# Antibody Fv variants against N(4)-acetylcytidine amidohydrolase

The target was N(4)-acetylcytidine amidohydrolase from Enterobacteriaceae. Its site combined a charged helical surface with loops carrying aromatic side chains.

Target sequence: MQPNDITFFQRFQNDILAGRKTITIRDASESHFKAGDVLRVGRFEDDGYFCTIEVTGTSTVTLDTLNEKHAQQENMSLDELKRVIAEIYPNQTQFYVIDFKCL

Starting Fv: VH: EVQLVQSGAEVKKPGSSVKVSCKASGGTFNDYRISWVRQAPGQGLEWMGVIIPILGLTNYAQKFQGRVTITADESTSTAYMELSSLRSEDTAVYYCARSKFYGTGYDYWGQGTLVTVSS VL: NFMLTQPHSVSESPGKTVTISCTRSSGSIGSNYVQWYQQRPGSAPTTVIYENSKRPSGVPDRFSGSIDSSSNSASLTISGLKTEDEADYYCQSADRKELIEVFGGGTKLTVL

Folding the sequences together gives this model.
């Protein structure tokens, strides 16, 4: 059984599967993905595989440069997006946007 | 001003369940993590689990996995901890505690809820 | 998972300085923040140090926290000891990858 390449919190699984969430925002530890990469996706909570995604693009962002397009792609308000990022990465200012599609 | 007020003491029989409440005031409930910590008589503090409402996430100490359920009701700003299949060694004071971010420590503690398990 | 080991008890005279250690069994002490809690008998714990060395409002500056990477430990230092400092002290840290929190076993501070 191959390990998962990336995880998401379970609350995002249905949004990913339905195509409502098409980006993820990560710190430098997950800054190595490139367009064309095919990733096995698991739930953070139990590492259970639930889909495969293809990376379609990458870019960088700070909390100050996050905008409504990012929020739409994350399927949440910009205010909620900033709060979620701060919860996961409380001491970080540079982030990596990974665009993807569910295969 | 932030306060965490817990439900009152309970006496339970072995094999039953207990559900302790923790009502929070001050701030936006979904911006905080609520952890549950217990302390058996004469013993130290023991982490049981956490709920992070903004992420829809709960996580539990392995020791309690399968027996504990932590939930939150945003409309009442109340977190709950339910412990099932109670045994005498579950006799303890149960605390809720709030943190602003994961791993940054608790800024507020509830007053504690004594749960006594005896036959 | 990891453990945090504290001495069972420490004692010192009023006006003196005491240091309580907290040694992490695996993983770096510096990879996650360390907190310190004070608990008087019959009371809920209260926070005296968070994020390694920060004090909440109302905690006197004679309480300080530090990290020592070489010994893989954290320390709580209380200078100018007062009788009201007599309490149990717990360190706490986390593992961000596993999303767990761990308490030390606690240290009983006696002020003689």
């Amino acid at each position: 059984m191959q390990p998962n390449d990336i995880t998401f919190f379970q609350r995002f699984q249905n949004d990913i599967l339905a195509g409502r969430k098409t980006i993820t925002i990560r710190d430098a530890s997950e800054s190595h993905f490139k367009a064309g990469d095919v990733l096995r996706v698991g739930r953070f909570e139990d590492d259970g595989y639930f889909c495969t995604i293809e990376v379609t693009g990458t870019s960088t962002v700070t909390l100050d440069t996050l905008n409504e397009k990012h929020a739409q792609q994350e399927n949440m308000s910009l205010d909620e997006l900033k709060r979620v990022i701060a919860e996961i990465y409380p001491n970080q200012t540079q982030f990596y946007v990974i665009d993807f599609k569910c295969l | 001003e932030v306060q965490l007020v817990q439900s009152g003491a309970e006496v339970k029989k072995p094999g039953s369940s207990v559900k302790v409440s923790c009502k929070a005031s001050g701030g936006t409930f979904n911006d905080y993590r609520i952890s549950w910590v217990r302390q058996a008589p004469g013993q130290g503090l023991e982490w049981m689990g956490v709920i992070i409402p903004i992420l829809g996430l709960t996580n539990y100490a392995q020791k309690f996995q399968g027996r504990v359920t932590i939930t939150a009701d945003e409309s009442t700003s109340t977190a709950y901890m339910e412990l099932s299949s109670l045994r005498s060694e579950d006799t303890a004071v149960y605390y809720c505690a709030r943190s602003k971010f994961y791993g940054t420590g608790y800024d507020y503690w509830g007053q504690g809820t004594l749960v006594t398990v005896s036959s | 998972n990891f453990m945090l080991t504290q001495p069972h008890s420490v004692s010192e005279s009023p006006g003196k300085t005491v240091t309580i250690s907290c040694t992490r069994s695996s993983g770096s002490i510096g990879s996650n923040y360390v907190q310190w809690y004070q608990q008087r008998p019959g009371s809920a714990p209260t926070t005296v140090i968070y994020e390694n060395s920060k004090r909440p409002s109302g905690v006197p500056d004679r309480f300080s926290g530090s990290i020592d990477s070489s010994s893989n430990s954290a320390s709580l230092t209380i200078s100018g000891l007062k009788t009201e400092d007599e309490a149990d002290y717990y360190c706490q840290s986390a593992d961000r990858k596993e999303l767990i929190e761990v308490f030390g076993g606690g240290t009983k501070l006696t002020v003689l």

Every structure and effect on binding described here came from computation, not experiment. Binder residues are marked HC (heavy chain) or LC (light chain) and numbered sequentially along each chain; unmarked residues belong to the target. Each step applied one or more swaps to the template, meaning the best design so far.

## CDR-H1 and CDR-H3 around Glu87

Step 1 made the swap HC Arg33Asn in CDR-H1, where the arginine formed a salt bridge with Glu87. By the model's reckoning, the variant was a far stronger binder, and it became the template. The asparagine hydrogen-bonded to Glu87, while LC Tyr33 gained packing against Asn91 and HC Leu55 lost touch with Val84. A compact amide probably fitted here better than a long side chain, even one of complementary charge.

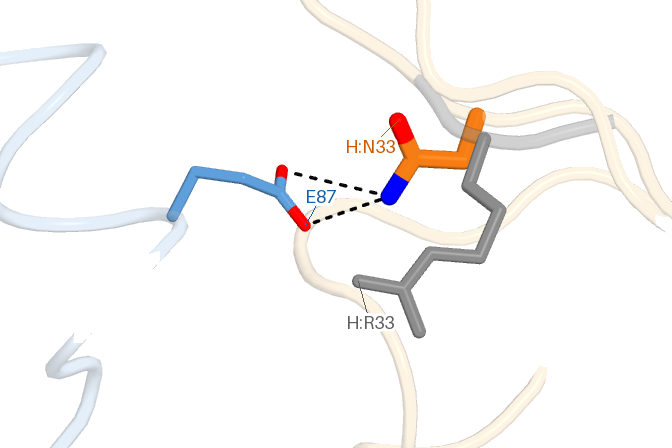
HC Arg33Asn beside Glu87, with the old side chain gray, the new one orange and the target blue. In every panel, a dashed line is a polar contact in that particular model; a bond that most other predictions lack is treated as absent in the text.

Step 2, HC Asn33Ser, shortened that hydrogen-bonding partner of Glu87. The swap yielded a looser predicted binder and was dropped. Serine only grazed Arg83 and was apparently too short to reach the glutamate.

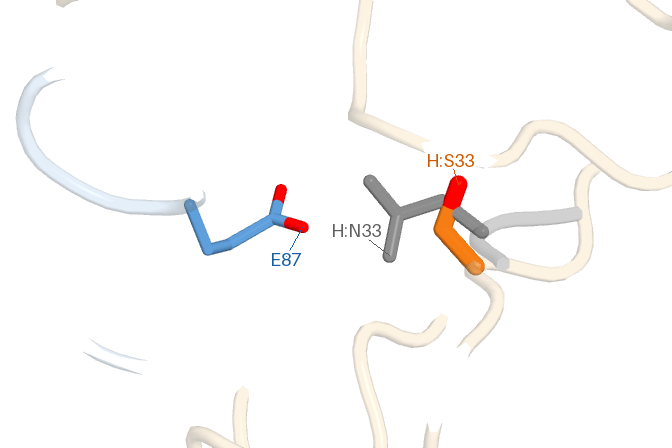
HC Asn33Ser, shown with Glu87.

Step 3 combined HC Asp31Ala + HC Asn33Arg + HC Tyr102Phe. The old residues supplied, respectively, a salt bridge to Arg83, a hydrogen bond to Glu87 and a backbone hydrogen bond to Glu87. Modelled affinity fell sharply, and the template stood. The variant could not be placed reliably on the target. The returning arginine was a likely contributor, given step 1, although the three effects were not separated.

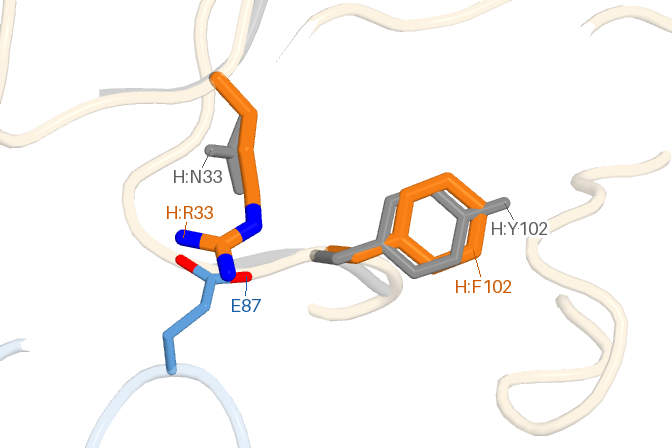
HC Asn33Arg + HC Tyr102Phe near Glu87, overlaid on the template's pose.

Step 4 introduced HC Tyr102Asn in CDR-H3, at the residue making that backbone bond to Glu87. In its presence, computed binding appeared enhanced, and the swap was kept. The backbone bond remained, HC Thr104 and LC Tyr33 settled against Pro90, and LC Ser31 gained a backbone hydrogen bond to Asn91. In exchange, hydrogen bonds were lost from LC Tyr33 to Asn91 and from LC Arg96 to the backbone of Glu87 and Ile88. The benefit may have come from this rearrangement of the neighbours.

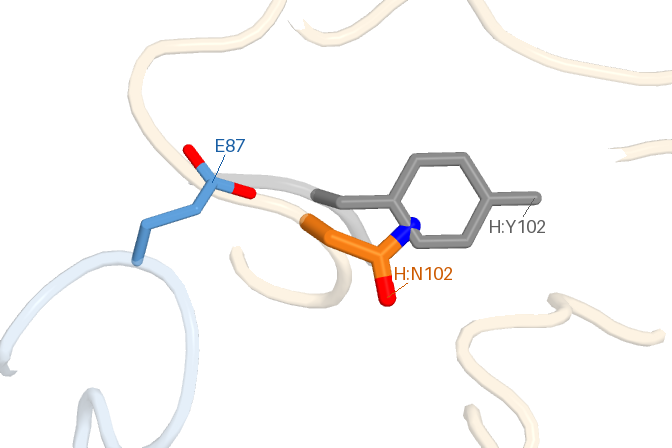
HC Tyr102Asn, shown with Glu87.

Step 5 applied HC Asn33Arg alone, replacing the amide bonded to Glu87. The variant was predicted to bind far less strongly than the template and was set aside. No dependable pose emerged, but the result reinforced the inference that arginine fitted this position poorly.

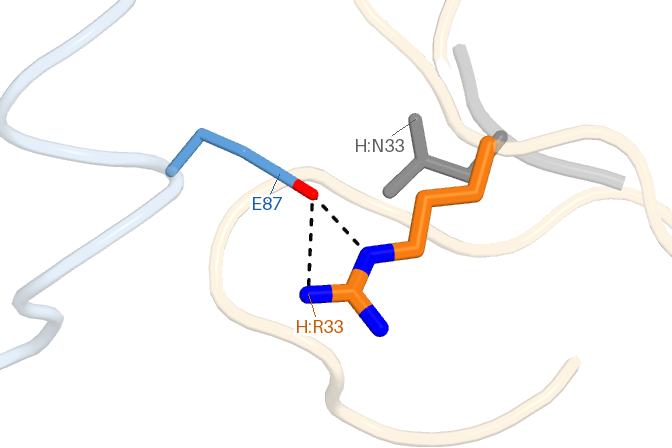
HC Asn33Arg beside Glu87.

Step 6, HC Asn102Pro, changed the CDR-H3 residue with the backbone bond to Glu87. The model rated the variant a much weaker binder, so the asparagine stayed. Proline merely rested against Glu87, and the contacts gained in step 4 vanished, although LC Arg96 bonded to the Ile88 backbone and met Pro90. Proline lacks a backbone NH and restricts loop shape, either of which could explain the loss.

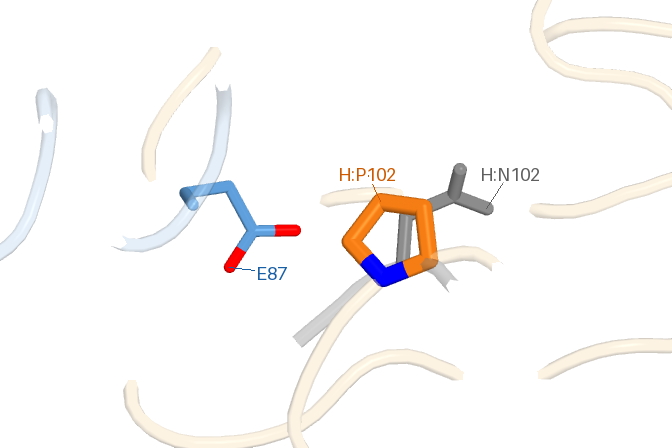
HC Asn102Pro beside Glu87.

Step 7 tried HC Asn102Phe at the same Glu87 contact. It yielded a binder predicted to be about equivalent to the template, which was retained. The backbone bond survived, suggesting that it mattered more than side-chain size. The contacts did not explain why phenylalanine matched asparagine when tyrosine had not.

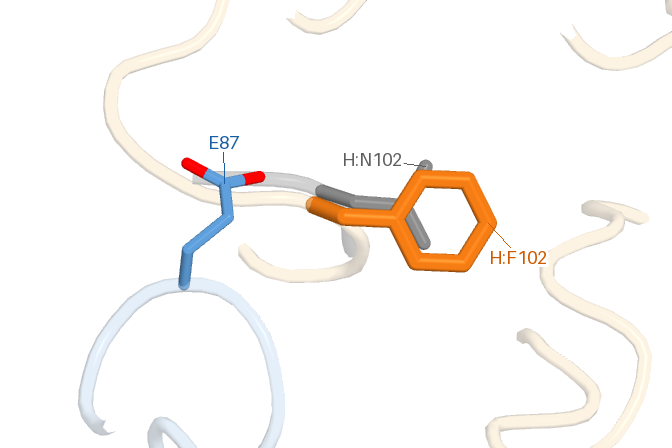
HC Asn102Phe, shown with Glu87.

## CDR-H2 beside Arg11

Step 8 made HC Gly56Glu, where the glycine only brushed Arg11 and Glu45. Predicted affinity rose, and the variant became the template. The glutamate lay against Arg11, adding contact and perhaps favorable electrostatics, although no salt bridge was seen.

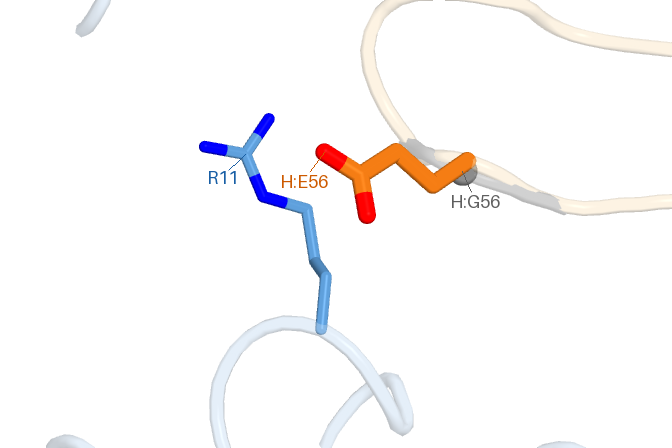
HC Gly56Glu beside Arg11.

Step 9 combined HC Ile54Thr + HC Glu56Gly + HC Asn102Phe. The isoleucine had a backbone hydrogen bond to Arg11 and touched Arg83, Val84 and Glu87; the glutamate met Arg11, and the asparagine made the backbone bond to Glu87. With these swaps, modelled binding appeared diminished, and none was kept. Both backbone bonds persisted, but threonine missed Glu87, glycine scarcely reached Arg11, and HC Asp31 lost its salt bridge to Arg83. Undoing step 8 probably contributed, while the threonine's share remained unknown.

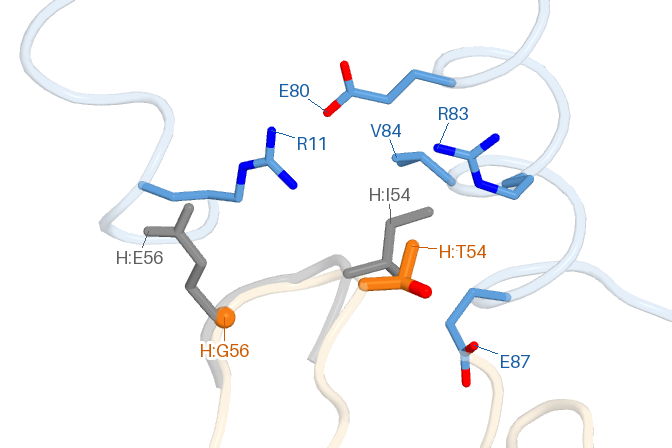
HC Ile54Thr + HC Glu56Gly among Arg11, Glu80, Arg83, Val84 and Glu87.

## CDR-L3 and CDR-H2 at Phe9 and Phe44

Step 10 placed LC Leu99Glu in CDR-L3, where the leucine lay against Phe9 and Phe44. The variant was computed to bind far less strongly and was discarded. Glutamate kept only the Phe44 contact, and holding a carboxylate against this nonpolar patch probably carried a desolvation cost.

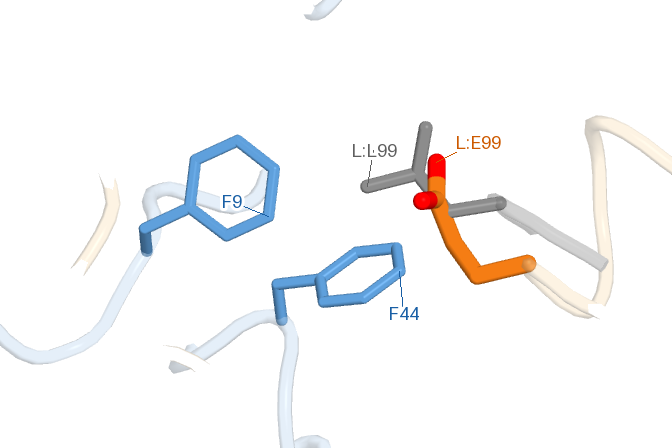
LC Leu99Glu with Phe9 and Phe44.

Step 11, HC Leu57Ala, trimmed a CDR-H2 side chain that covered Phe9, Phe44 and Glu45. By the model's estimate, this was a far weaker binder, and the template stood. Alanine made no lasting contact, and HC Ile54 lost Arg83. A new hydrogen bond from LC Lys97 to the target's Ser29 apparently could not replace the missing hydrophobic packing.

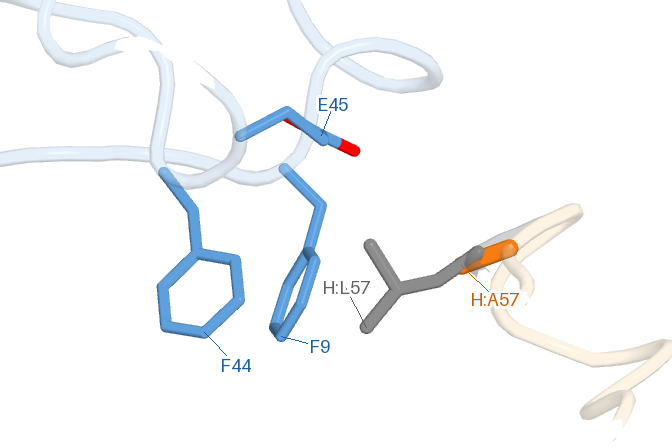
HC Leu57Ala with Phe9, Phe44 and Glu45.

Step 12 made HC Leu55Pro, replacing a leucine nestled against Phe9, Glu87 and Ile88. It yielded a much looser predicted binder and was not kept. The pose was too uncertain to assign contacts; proline may have both removed packing and distorted the loop.

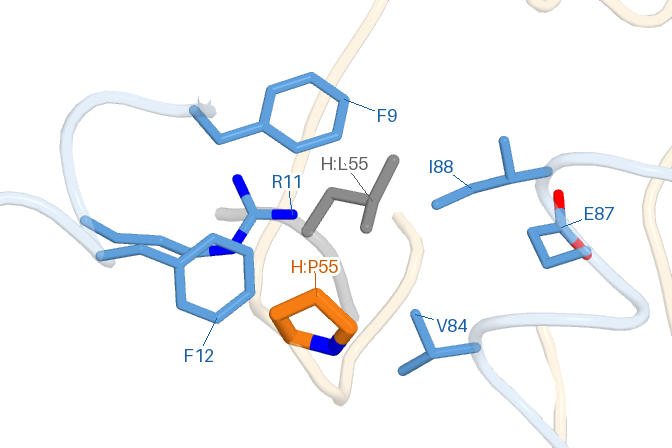
HC Leu55Pro among Phe9, Arg11, Phe12, Val84, Glu87 and Ile88.

Step 13, HC Leu55Phe, put an aromatic ring into the same space beside Phe9, Glu87 and Ile88. Computed affinity fell steeply, so leucine stayed. The ring kept those contacts and added Val84, and LC Lys97 bonded to Ser29, but HC Glu56 came away from Arg11. The extra bulk may have shifted the loop, despite the added contacts.

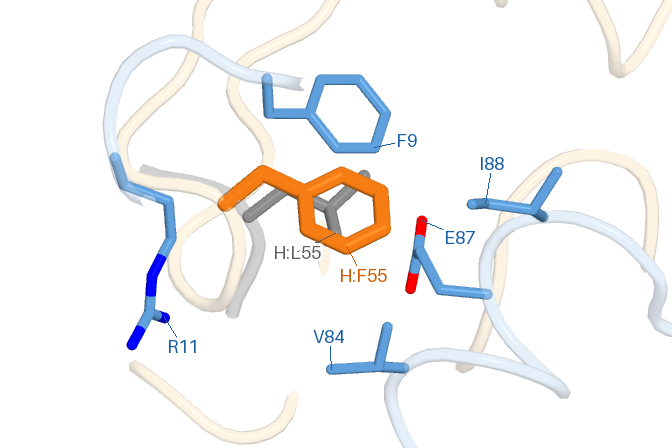
HC Leu55Phe among Phe9, Arg11, Val84, Glu87 and Ile88.

Step 14, HC Leu55Asn, exchanged that same leucine for a polar residue of similar shape. In its presence, predicted binding appeared greatly diminished, and the template was unchanged. No trustworthy pose was found. Together, the swaps here suggested a need for both leucine's hydrophobicity and its shape.

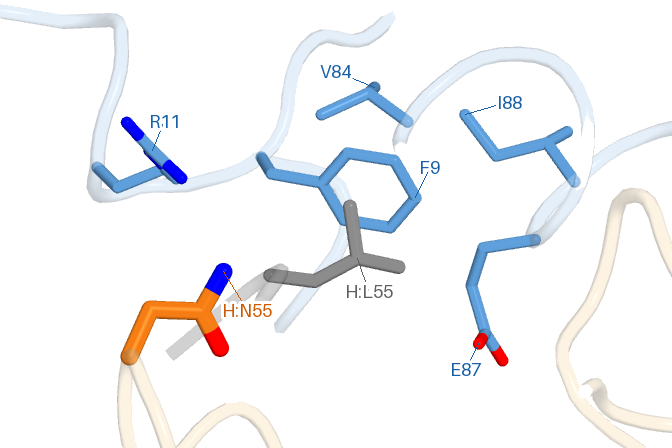
HC Leu55Asn overlaid on the template's pose, with Phe9, Arg11, Val84, Glu87 and Ile88.

## Heavy-chain packing and the light-chain rim

Step 15 combined HC Phe101Ser + LC Asn32Asp + LC Glu98Lys. The phenylalanine rested on Ala86 and Glu87, while the light-chain residues only skimmed Asn91 and Phe44, respectively. The variant was expected to bind about as strongly as the template and was not adopted. Serine kept Glu87 but lost Ala86, and both light-chain contacts stayed marginal. These positions seemed tolerant, though opposing effects could have cancelled.

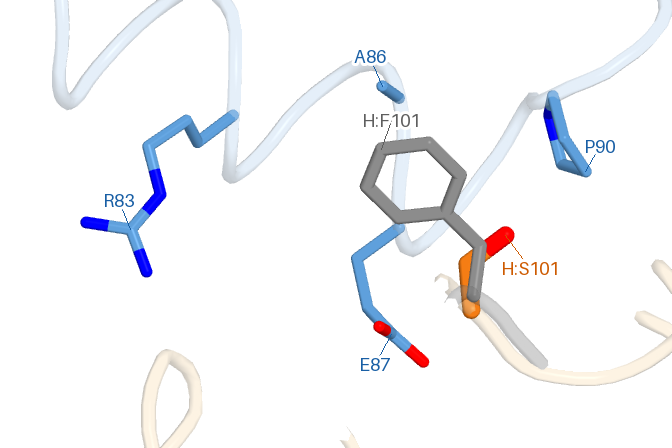
HC Phe101Ser with Arg83, Ala86, Glu87 and Pro90.

Step 16 combined HC Leu57Phe + HC Asn102Phe + LC Glu98Lys. The leucine covered Phe9, Phe44 and Glu45, the asparagine made the backbone bond to Glu87, and the glutamate grazed Phe44. By the model's reckoning, the variant was a stronger binder, and all three swaps were kept. Both phenylalanines preserved their predecessors' contacts, while the lysine had no stable partner. HC Phe101 gained Pro90, whereas LC Ser31 lost its bond to Asn91, LC Tyr33 left Pro90 and LC Arg96 left Tyr89. Aromatic packing by HC Phe57 was a plausible cause, given steps 7 and 15, but that swap was never tested alone.

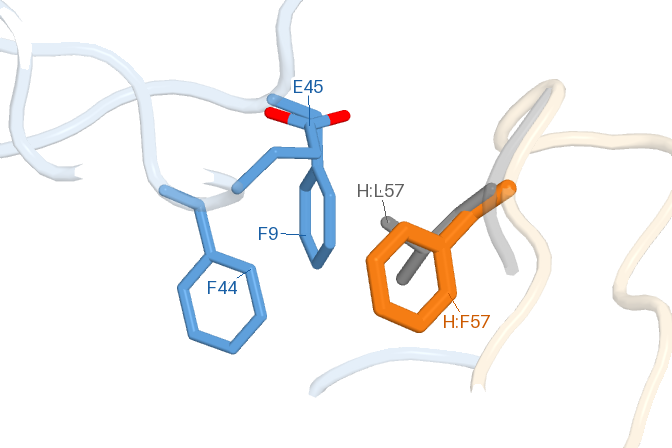
HC Leu57Phe with Phe9, Phe44 and Glu45.

## The whole interface

The step 16 variant was the best overall, with far better predicted binding than the start. It carried HC Arg33Asn + HC Gly56Glu + HC Leu57Phe + HC Tyr102Phe + LC Glu98Lys.

Final Fv: VH: EVQLVQSGAEVKKPGSSVKVSCKASGGTFNDYNISWVRQAPGQGLEWMGVIIPILEFTNYAQKFQGRVTITADESTSTAYMELSSLRSEDTAVYYCARSKFFGTGYDYWGQGTLVTVSS VL: NFMLTQPHSVSESPGKTVTISCTRSSGSIGSNYVQWYQQRPGSAPTTVIYENSKRPSGVPDRFSGSIDSSSNSASLTISGLKTEDEADYYCQSADRKKLIEVFGGGTKLTVL

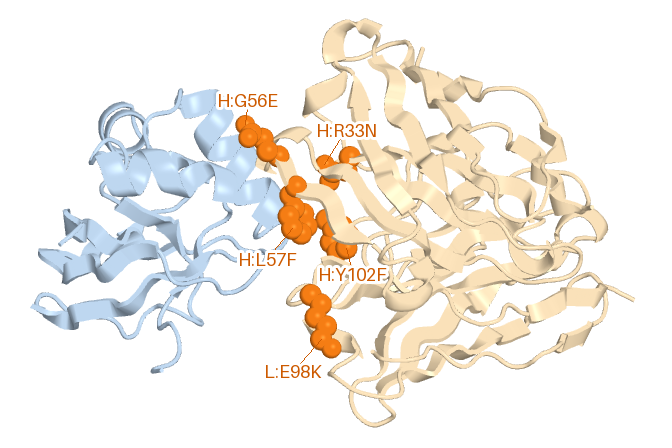
The final complex, with the target pale blue, the binder pale orange and side chains that differ from the start as orange spheres.

The predictions favored hydrophobic cover over Phe9, Phe44 and Ile88: leucine at HC 55 and LC 99, and a large nonpolar side chain at HC 57. Around Glu87, they favored asparagine at HC 33 and a backbone hydrogen bond from HC 102, where asparagine and phenylalanine served about equally. Glutamate at HC 56 suited Arg11. HC Asp31, HC Ile54 and LC Arg96 also made polar contacts in the final interface, although their individual worth was not isolated.

The predictions disfavored arginine or serine at HC 33, proline at HC 102, alanine at HC 57, glutamate at LC 99, and proline, phenylalanine or asparagine at HC 55.